The target was a DUF192 domain-containing protein from Gammaproteobacteria.

Target sequence: MIMRILLLIFVTISVNANTNFIEANIGTKELMLEVANTQALRSKGLMDVKELNEDRGMIFFWPGAARRCMWMKDTYIELSVAFINREKKIVEIFDLEPENLESVCSSSRDIIAAIEMNKGWFSKNDIELLSKVELP

Starting minibinder sequence: RYFRLDGDIEFDESEFGGFSPHYLAEVADELSREEAIELGRELFSPEEFEQFLAAYNRIREALAAAQ

A model of the two together, with the target as the first chain:
Amino acid sequence: MIMRILLLIFVTISVNANTNFIEANIGTKELMLEVANTQALRSKGLMDVKELNEDRGMIFFWPGAARRCMWMKDTYIELSVAFINREKKIVEIFDLEPENLESVCSSSRDIIAAIEMNKGWFSKNDIELLSKVELP
Amino acid sequence: RYFRLDGDIEFDESEFGGFSPHYLAEVADELSREEAIELGRELFSPEEFEQFLAAYNRIREALAAAQ
Repeated sequence: MIMRILLLIFVTISVNANTNFIEANIGTKELMLEVANTQALRSKGLMDVKELNEDRGMIFFWPGAARRCMWMKDTYIELSVAFINREKKIVEIFDLEPENLESVCSSSRDIIAAIEMNKGWFSKNDIELLSKVELP
Repeated sequence: RYFRLDGDIEFDESEFGGFSPHYLAEVADELSREEAIELGRELFSPEEFEQFLAAYNRIREALAAAQ
């Protein structure tokens, strides 16, 4: 008679948070950006985030170029967004209203990425339209 | 009628329950219906989810008609 003790293995639930970061440059300014490169990550964005350190933000990537829209659903921090075209240039910058479901959309249909930073970060760092974004 | 996902045709957001038609088209292009429903259940309250699902179904119908 073979008696086996069944060991209950606790499977720890791994919270698969967005852990991918990249370093980017705009002129002389260095940024550390969390990457949102899937629909789920982009839809979630910075939801439930309570603060961003200075020079930290999120970069959103899309698989192609189009008109892109951002929302602030469940997003409580004040943000600015820069839309980036296929030439990797910032072509539009907007302030985003916390918790607003109304989308803020680019006028350009050539958008491949967007960077969200604390509100006023682009102006404070003298980032102008047509500034080039250097990515890895 | 024909659409392009890049927004060549202007959408009235009121027709899509306040959701961006561009966002809905991205979801439809990148996710299966089941995956989109699962994402919507994660993101939205039950009331918001009902509005999302109706708008999502409308964009899928529009995209299918453009095929």

Every structure and every effect on binding described here was computed, not measured.

The first step made D8N/L31Y/E42F in the binder. D8 had formed a salt bridge with target R109, L31 had rested against target Q39, and E42 had paired with target K44. Bearing these substitutions, the binder was predicted to bind far less strongly, so the starting design remained the running best. The variant could not be placed reliably on the target. Losing two charge pairs was a plausible cause, though the bulkier tyrosine may have contributed.

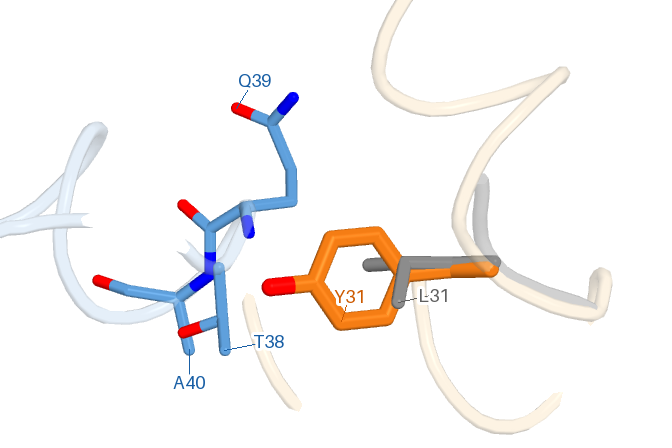
L31Y overlaid on the earlier pose, with the old side chain gray, the new one orange, and target T38, Q39 and A40 blue. Only one of the repeated predictions is pictured each time, with dashes for its possible hydrogen bonds; the description keeps to bonds found in a majority of the models.

Next came E13A/S20D/Q51E. Binder loop residues E13 and S20 had grazed target S103, with S20 also brushing target C69, while Q51 in helix 3 had no steady contact. The predicted consequence was weakened binding. No dependable binding mode emerged, and the faint original contacts did little to explain the loss.

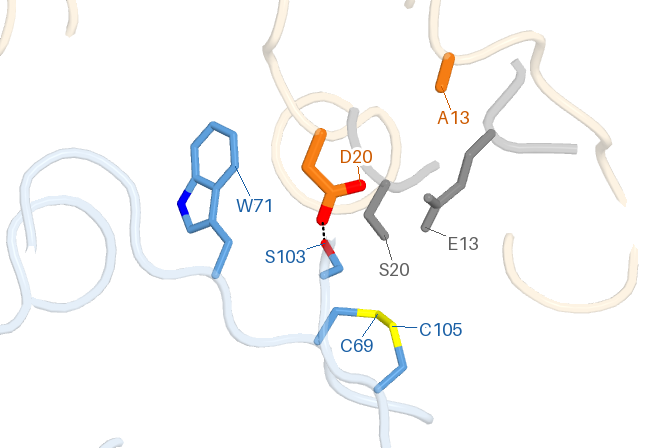
S20D and E13A near target C69, W71, S103 and C105.

E26Y/V27F/E30A changed three residues of binder helix 1 that all touched target Q39. E26 had also hydrogen-bonded to target W62 and paired with target R68, and E30 had paired with target R42. With these substitutions in place, the binder was expected to bind far worse. Its position became uncertain, possibly because two acids facing arginines were gone and two large rings crowded a polar patch.

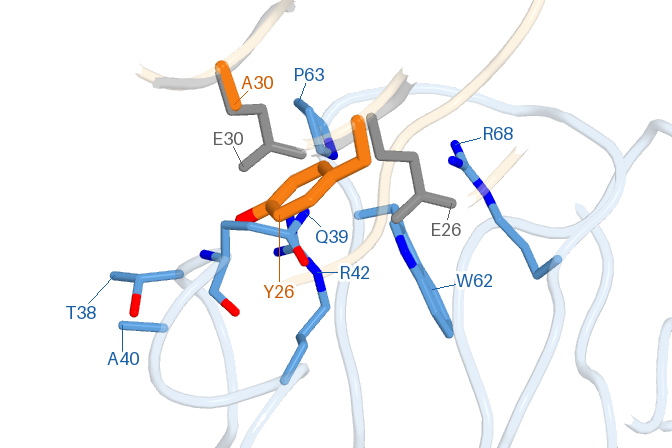
E26Y and E30A overlaid on the earlier pose near target Q39, R42, W62 and R68.

In S20D/H22A/A62K, the main binder contact involved was H22, which had lain against target R67 and C69. S20 had only skimmed the target, and A62 had no steady partner. The computed change in binding was a large decrease. No reliable complex was found. Alanine may have removed useful packing, but S20D, now present in two weaker variants, was also suspect.

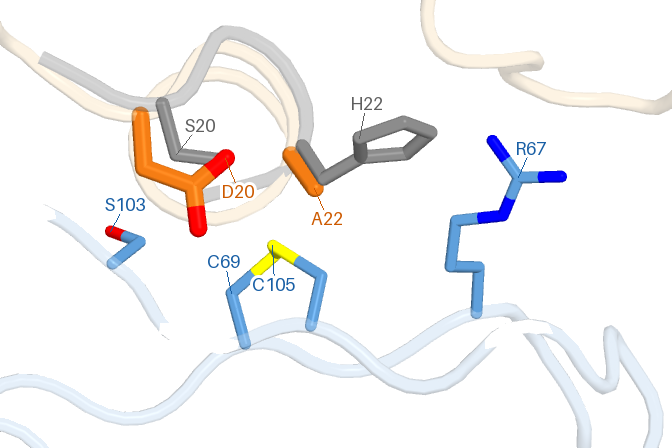
S20D and H22A overlaid on the earlier pose near target R67, C69 and S103.

Y23D/E26R/E42L followed. Binder Y23 had hydrogen-bonded to target S43 and leaned on target W71, while E26 and E42 had formed salt bridges with target R68 and K44. As modelled, the combination appeared to impair binding severely, and it left the binder without a clear placement. Arginine at position 26 probably faced repulsion from the target's arginines, and aspartate could not replace a ring against tryptophan.

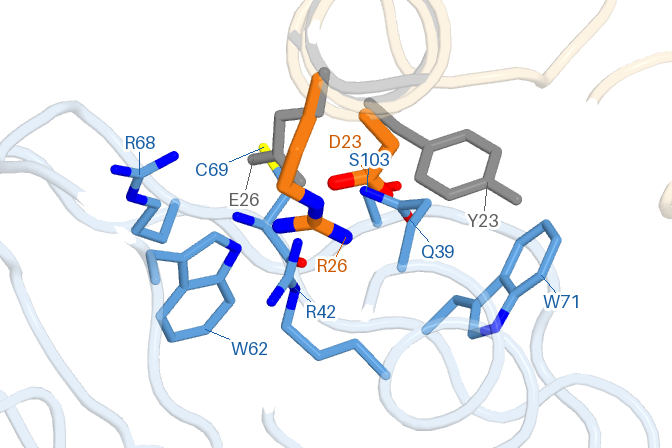
E26R and Y23D overlaid on the earlier pose near target Q39, R42, R68 and W71.

The next step was D6M/D8Q/E26D. Binder D6 had brushed target A66 and R109, D8 had paired with that arginine, and E26 had reached target Q39, W62 and R68. Carrying these substitutions, the binder was predicted to bind much less strongly, with no trustworthy geometry. Aspartate kept the charge at position 26 but may have been too short, and the loss of two loop acids could have mattered as much.

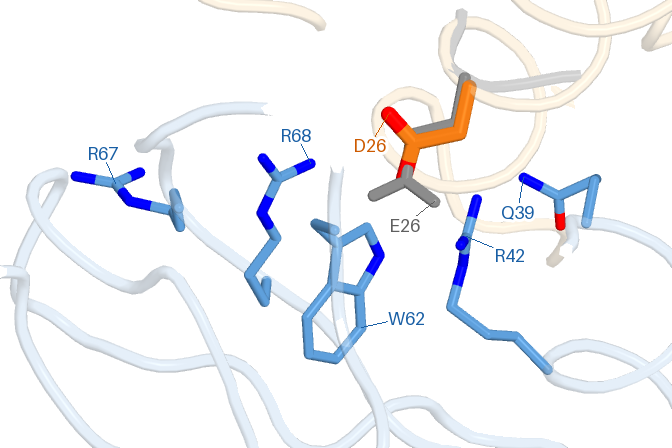
E26D overlaid on the earlier pose near target Q39, R42, W62 and R68.

E13F/F19V/L31V altered three binder loop residues. E13 had grazed target S103, F19 had rested on target W71, and L31 on target Q39. The result was greatly weakened binding in the prediction. The complex was too uncertain to read, but the smaller valines may have left gaps where phenylalanine and leucine had reached the target.

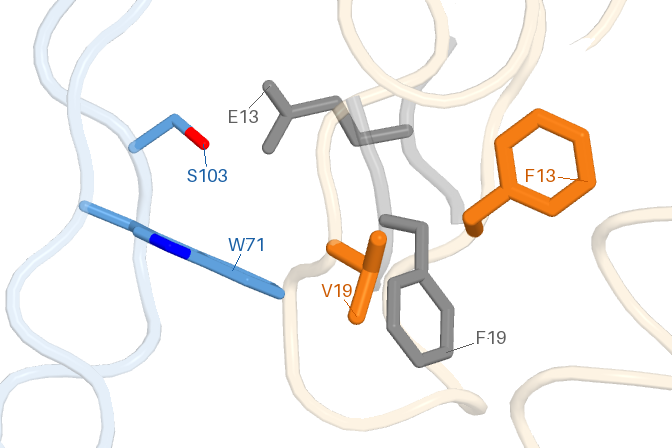
F19V and E13F near target W71 and S103.

G18P/S20N/Y23W covered binder helix 1 and the loop before it. G18 had no steady contact, S20 had skimmed target C69 and S103, and Y23 had engaged target S43 and W71. With these in place, the binder was predicted to bind better, and the variant became the running best. N20 hydrogen-bonded to and packed against target S103. W23 kept the tyrosine's contacts and added a hydrogen bond to target Q39, although binder F19 left target W71. The new hydrogen bonds probably helped, and P18 may have stiffened the loop, but their shares could not be separated.

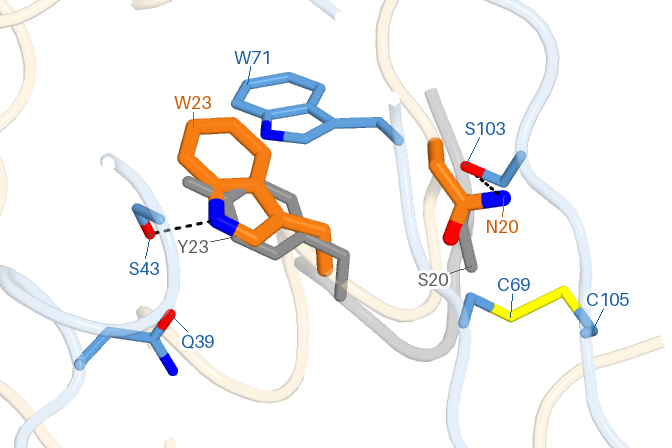
Y23W and S20N near target Q39, S43, W71 and S103.

E13S/H22D/N57D was made on that design. Of these binder residues, only H22 had a steady contact, with target C69. Computed binding increased, and all three substitutions were carried forward. D22 stayed against target C69 and added a hydrogen bond to target S103. Binder N20 gained packing on target W71 and a hydrogen bond to the backbone of target L101, and F19 reached target K73. In exchange, N20 lost its packing on target S103, W23 its bond to target Q39, and E26 its salt bridge to target R68. A short hydrogen-bond acceptor at position 22 may have let the neighbouring loop settle more favorably.

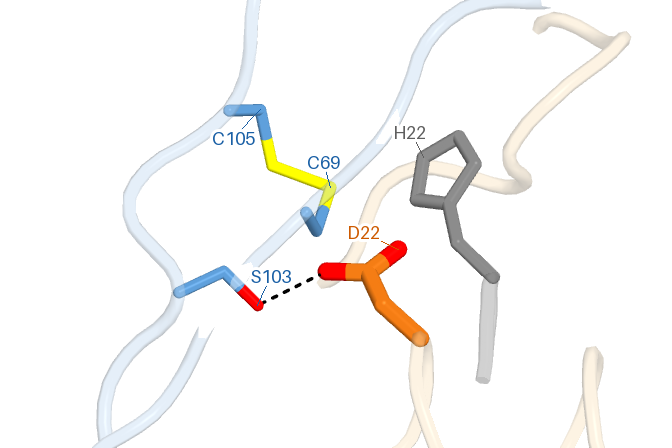
H22D near target C69, S103 and C105.

Then came F19I/E30W/L39F. Binder F19 had lain against target K73, E30 had bonded to target Q39 and R42, and L39 in helix 2 had sat on target A40 and S43. In the model, this set appeared to impair binding heavily. No convincing complex formed, perhaps because a salt bridge was removed while two larger rings were pressed against the target helix.

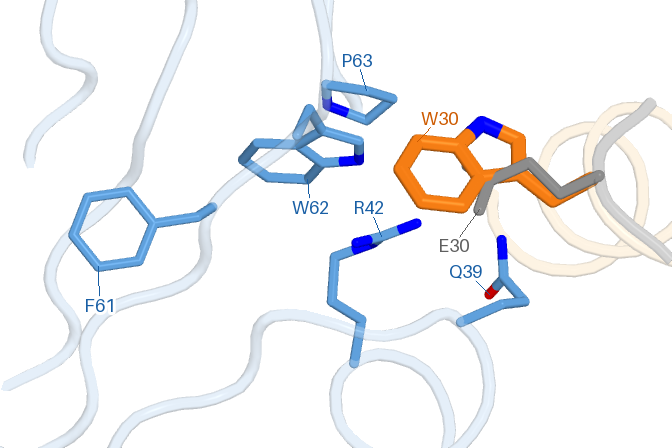
E30W overlaid on the earlier pose near target Q39, R42 and W62.

In P18W/E26Y/F44D, binder P18 had lightly touched target W71 and L101, and F44 had packed against target K73. E26 had hydrogen-bonded to target Q39 and W62 and by now paired with target R42. Bearing these substitutions, the binder was predicted to bind far less strongly. Its placement was unresolved. Disruption of the glutamate's polar network was a likely contributor, alongside the loss of the ring at position 44.

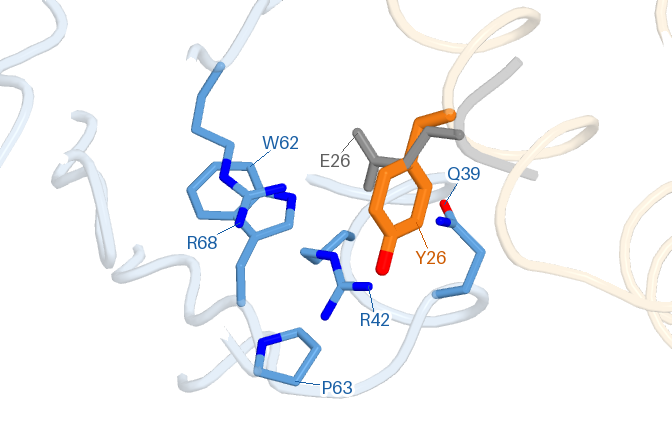
E26Y overlaid on the earlier pose near target Q39, R42 and W62.

L5F/P18S/E42S replaced binder residues with only glancing contacts: L5 with target R109, P18 with target W71 and L101, and E42 with target K44. The predicted consequence was much weaker binding, with no reliable bound arrangement. Such light contacts did not explain the drop, though removing proline may have loosened the loop.

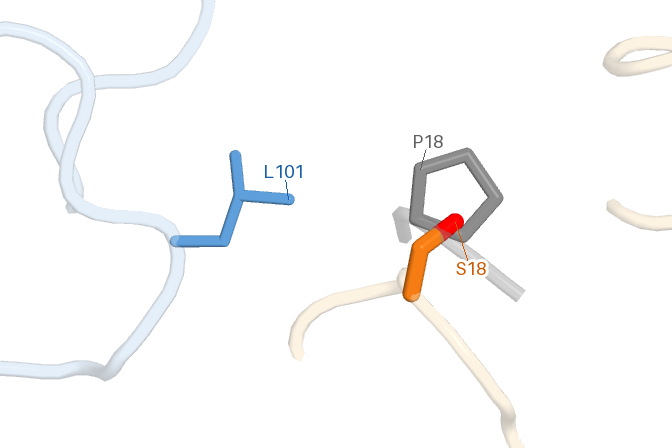
P18S near target L101.

L5A/D6Y/E42R came next. Binder L5 and D6 had both brushed target R109, and E42 had brushed target K44. With this set in place, the binder was expected to bind far worse. A5 and Y6 had no steady partners, the new arginine only grazed target A40, and binder F19 lost its contact with target K73. Removing two acids and adding a base may have been unfavorable near so many positive target residues.

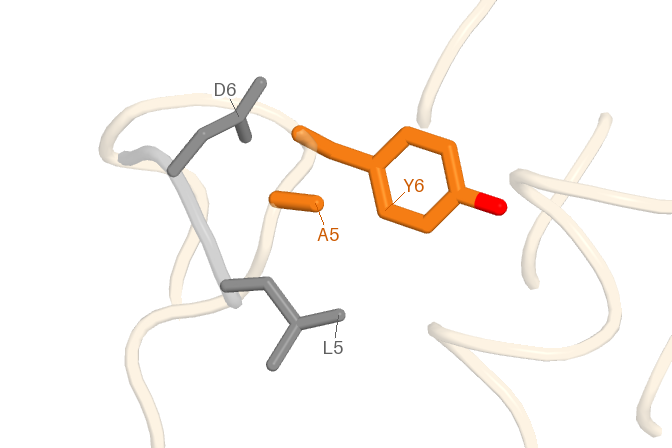
D6Y and L5A, with the earlier binder overlaid on the new pose.

The following step was N20F/E30D/L43F. Binder N20 had engaged target W71, L101 and S103, E30 had bonded to target Q39 and R42, and L43 had rested on target S43 and K44. Predicted binding showed a large decrease, and the binder could not be positioned with confidence. Phenylalanine could not supply asparagine's side-chain hydrogen bonds, and the shorter acid or the bulkier residue at position 43 may have added to the loss.

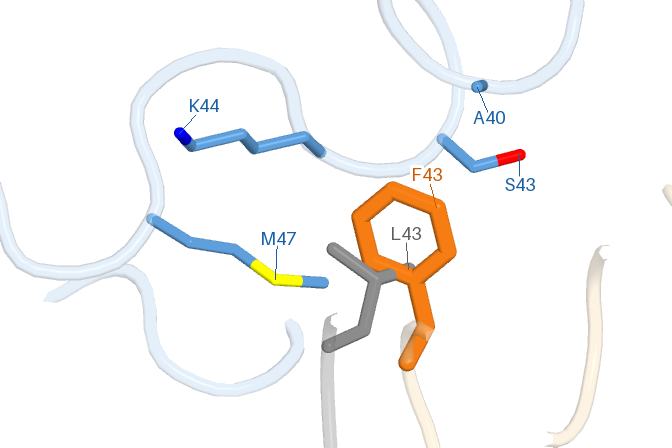
L43F near target A40, S43, K44 and M47.

In L5M/D22E/L43V, binder L5 had grazed target R109, D22 had touched target C69 and bonded to target S103, and L43 had met target S43 and K44. As modelled, the substitutions appeared to impair binding greatly. M5 behaved like the leucine, but E22 lost the hydrogen bond and V43 shifted to target M47. Binder F19 also left target K73, and packing along the target helix was rearranged. Side-chain length and shape seemed to matter even where the chemistry was conserved.

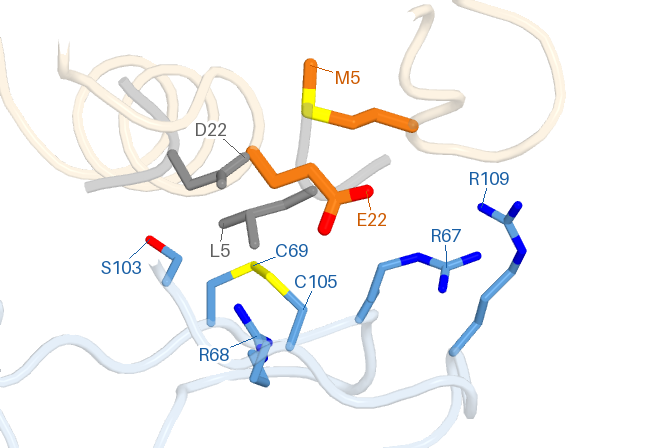
D22E and L5M near target R67, C69, S103 and R109.

E26Y/L31Q/L39Y changed binder residues facing the target helix. E26 had bonded to target Q39, R42 and W62, L31 had leaned on target Q39, and L39 on target A40 and S43. So substituted, the binder was predicted to bind far less strongly. Like both earlier variants containing E26Y, it had no dependable binding mode, which pointed to that substitution without isolating it.

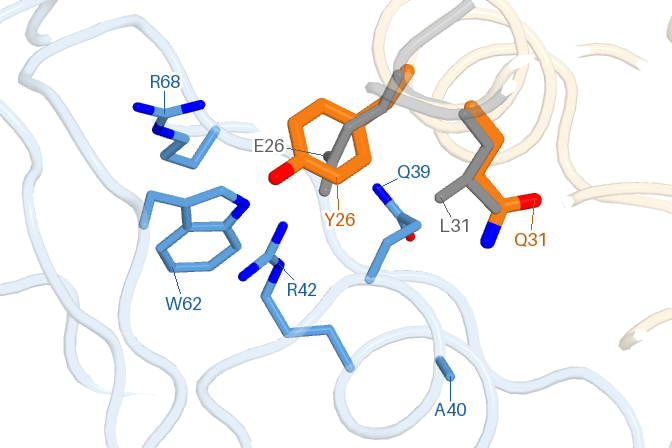
E26Y and L31Q overlaid on the earlier pose near target Q39, A40, R42 and W62.

L31D/R33E/A62I followed. Binder L31, in the loop after helix 1, had rested on target Q39, while R33 and A62 had no steady contacts. The predicted consequence was strengthened binding, making this the running best. D31 still lay against target Q39, and E33 and I62 found no steady partners. Binder D8 regained its salt bridge with target R109, while E30 lost its packing on target Q39. The contacts explained little, but a more negative binder may have better complemented this basic site.

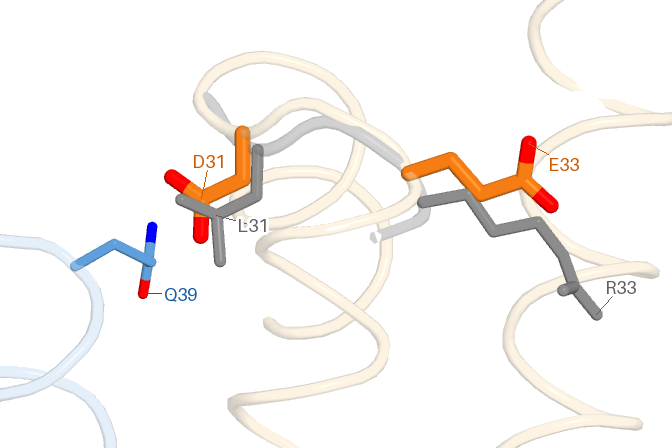
L31D and R33E near target Q39.

F3E/F19V/L43W was made on that design. Binder F3 had packed against target R67, F19 against target K73, and L43 against target S43 and K44. With these in place, the binder was predicted to bind far worse, and they were not kept. E3 and V19 made no steady contacts, while W43 reached target S43, M47 and K73. Binder E26 and E30 both lost their hydrogen bonds to target Q39, and L39 left target A40. The tryptophan may have wedged the surfaces apart, compounding the loss of two phenylalanines.

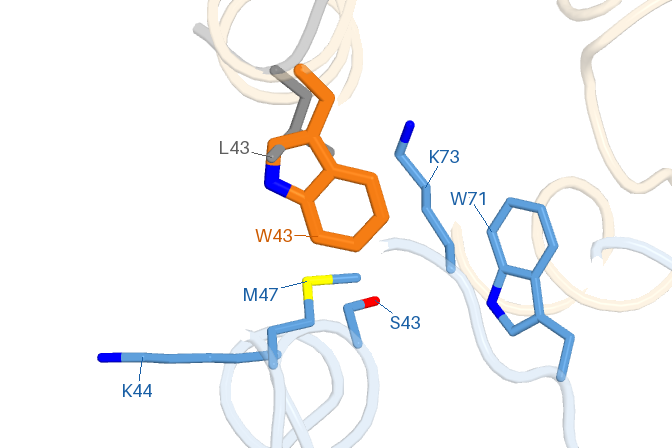
L43W near target S43, K44, M47 and K73, with the earlier binder overlaid on the new pose.

The best design overall combined G18P/S20N/Y23W, E13S/H22D/N57D and L31D/R33E/A62I. It was predicted to bind far better than the starting design, with a confidently modelled interface.

Final sequence: RYFRLDGDIEFDSSEFGPFNPDWLAEVADEDSEEEAIELGRELFSPEEFEQFLAAYDRIREILAAAQ

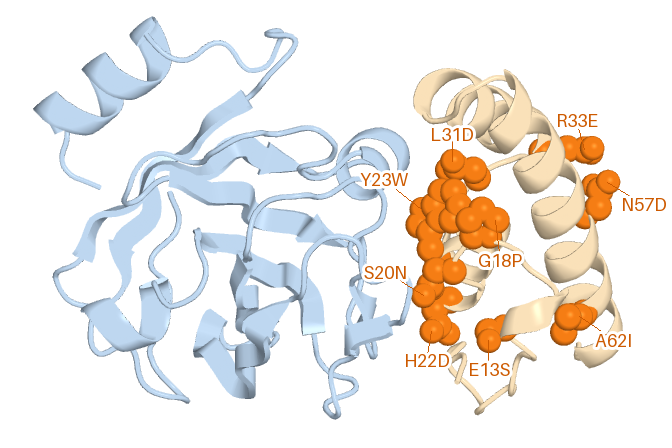
The final complex, with the target pale blue, the binder pale orange, and side chains that differ from the start as orange spheres.

The predictions favored a binder whose helix 1 offered glutamates at positions 26 and 30 to target Q39 and R42, with E26 also reaching target W62. They favored an aromatic hydrogen-bond donor, W23, against target S43 and W71, and short polar side chains, N20 and D22, at target S103, preceded by proline at position 18. Binder L39 and L43 supplied medium-sized nonpolar packing on the target helix, while F19 and F44 lay against target K73 and F3 against target R67. Acids suited the edges, where binder D8 paired with target R109, E48 paired with target K73, and D31 met target Q39.

The predictions disfavored every variant that shortened or otherwise replaced binder E26 or E30, shrank F19, made L39 aromatic, resized L43 or removed the acid at position 42. Added negative charge was not enough by itself, since both variants with S20D were predicted to bind more weakly. Because substitutions always came in threes, these preferences remained inferences from combinations.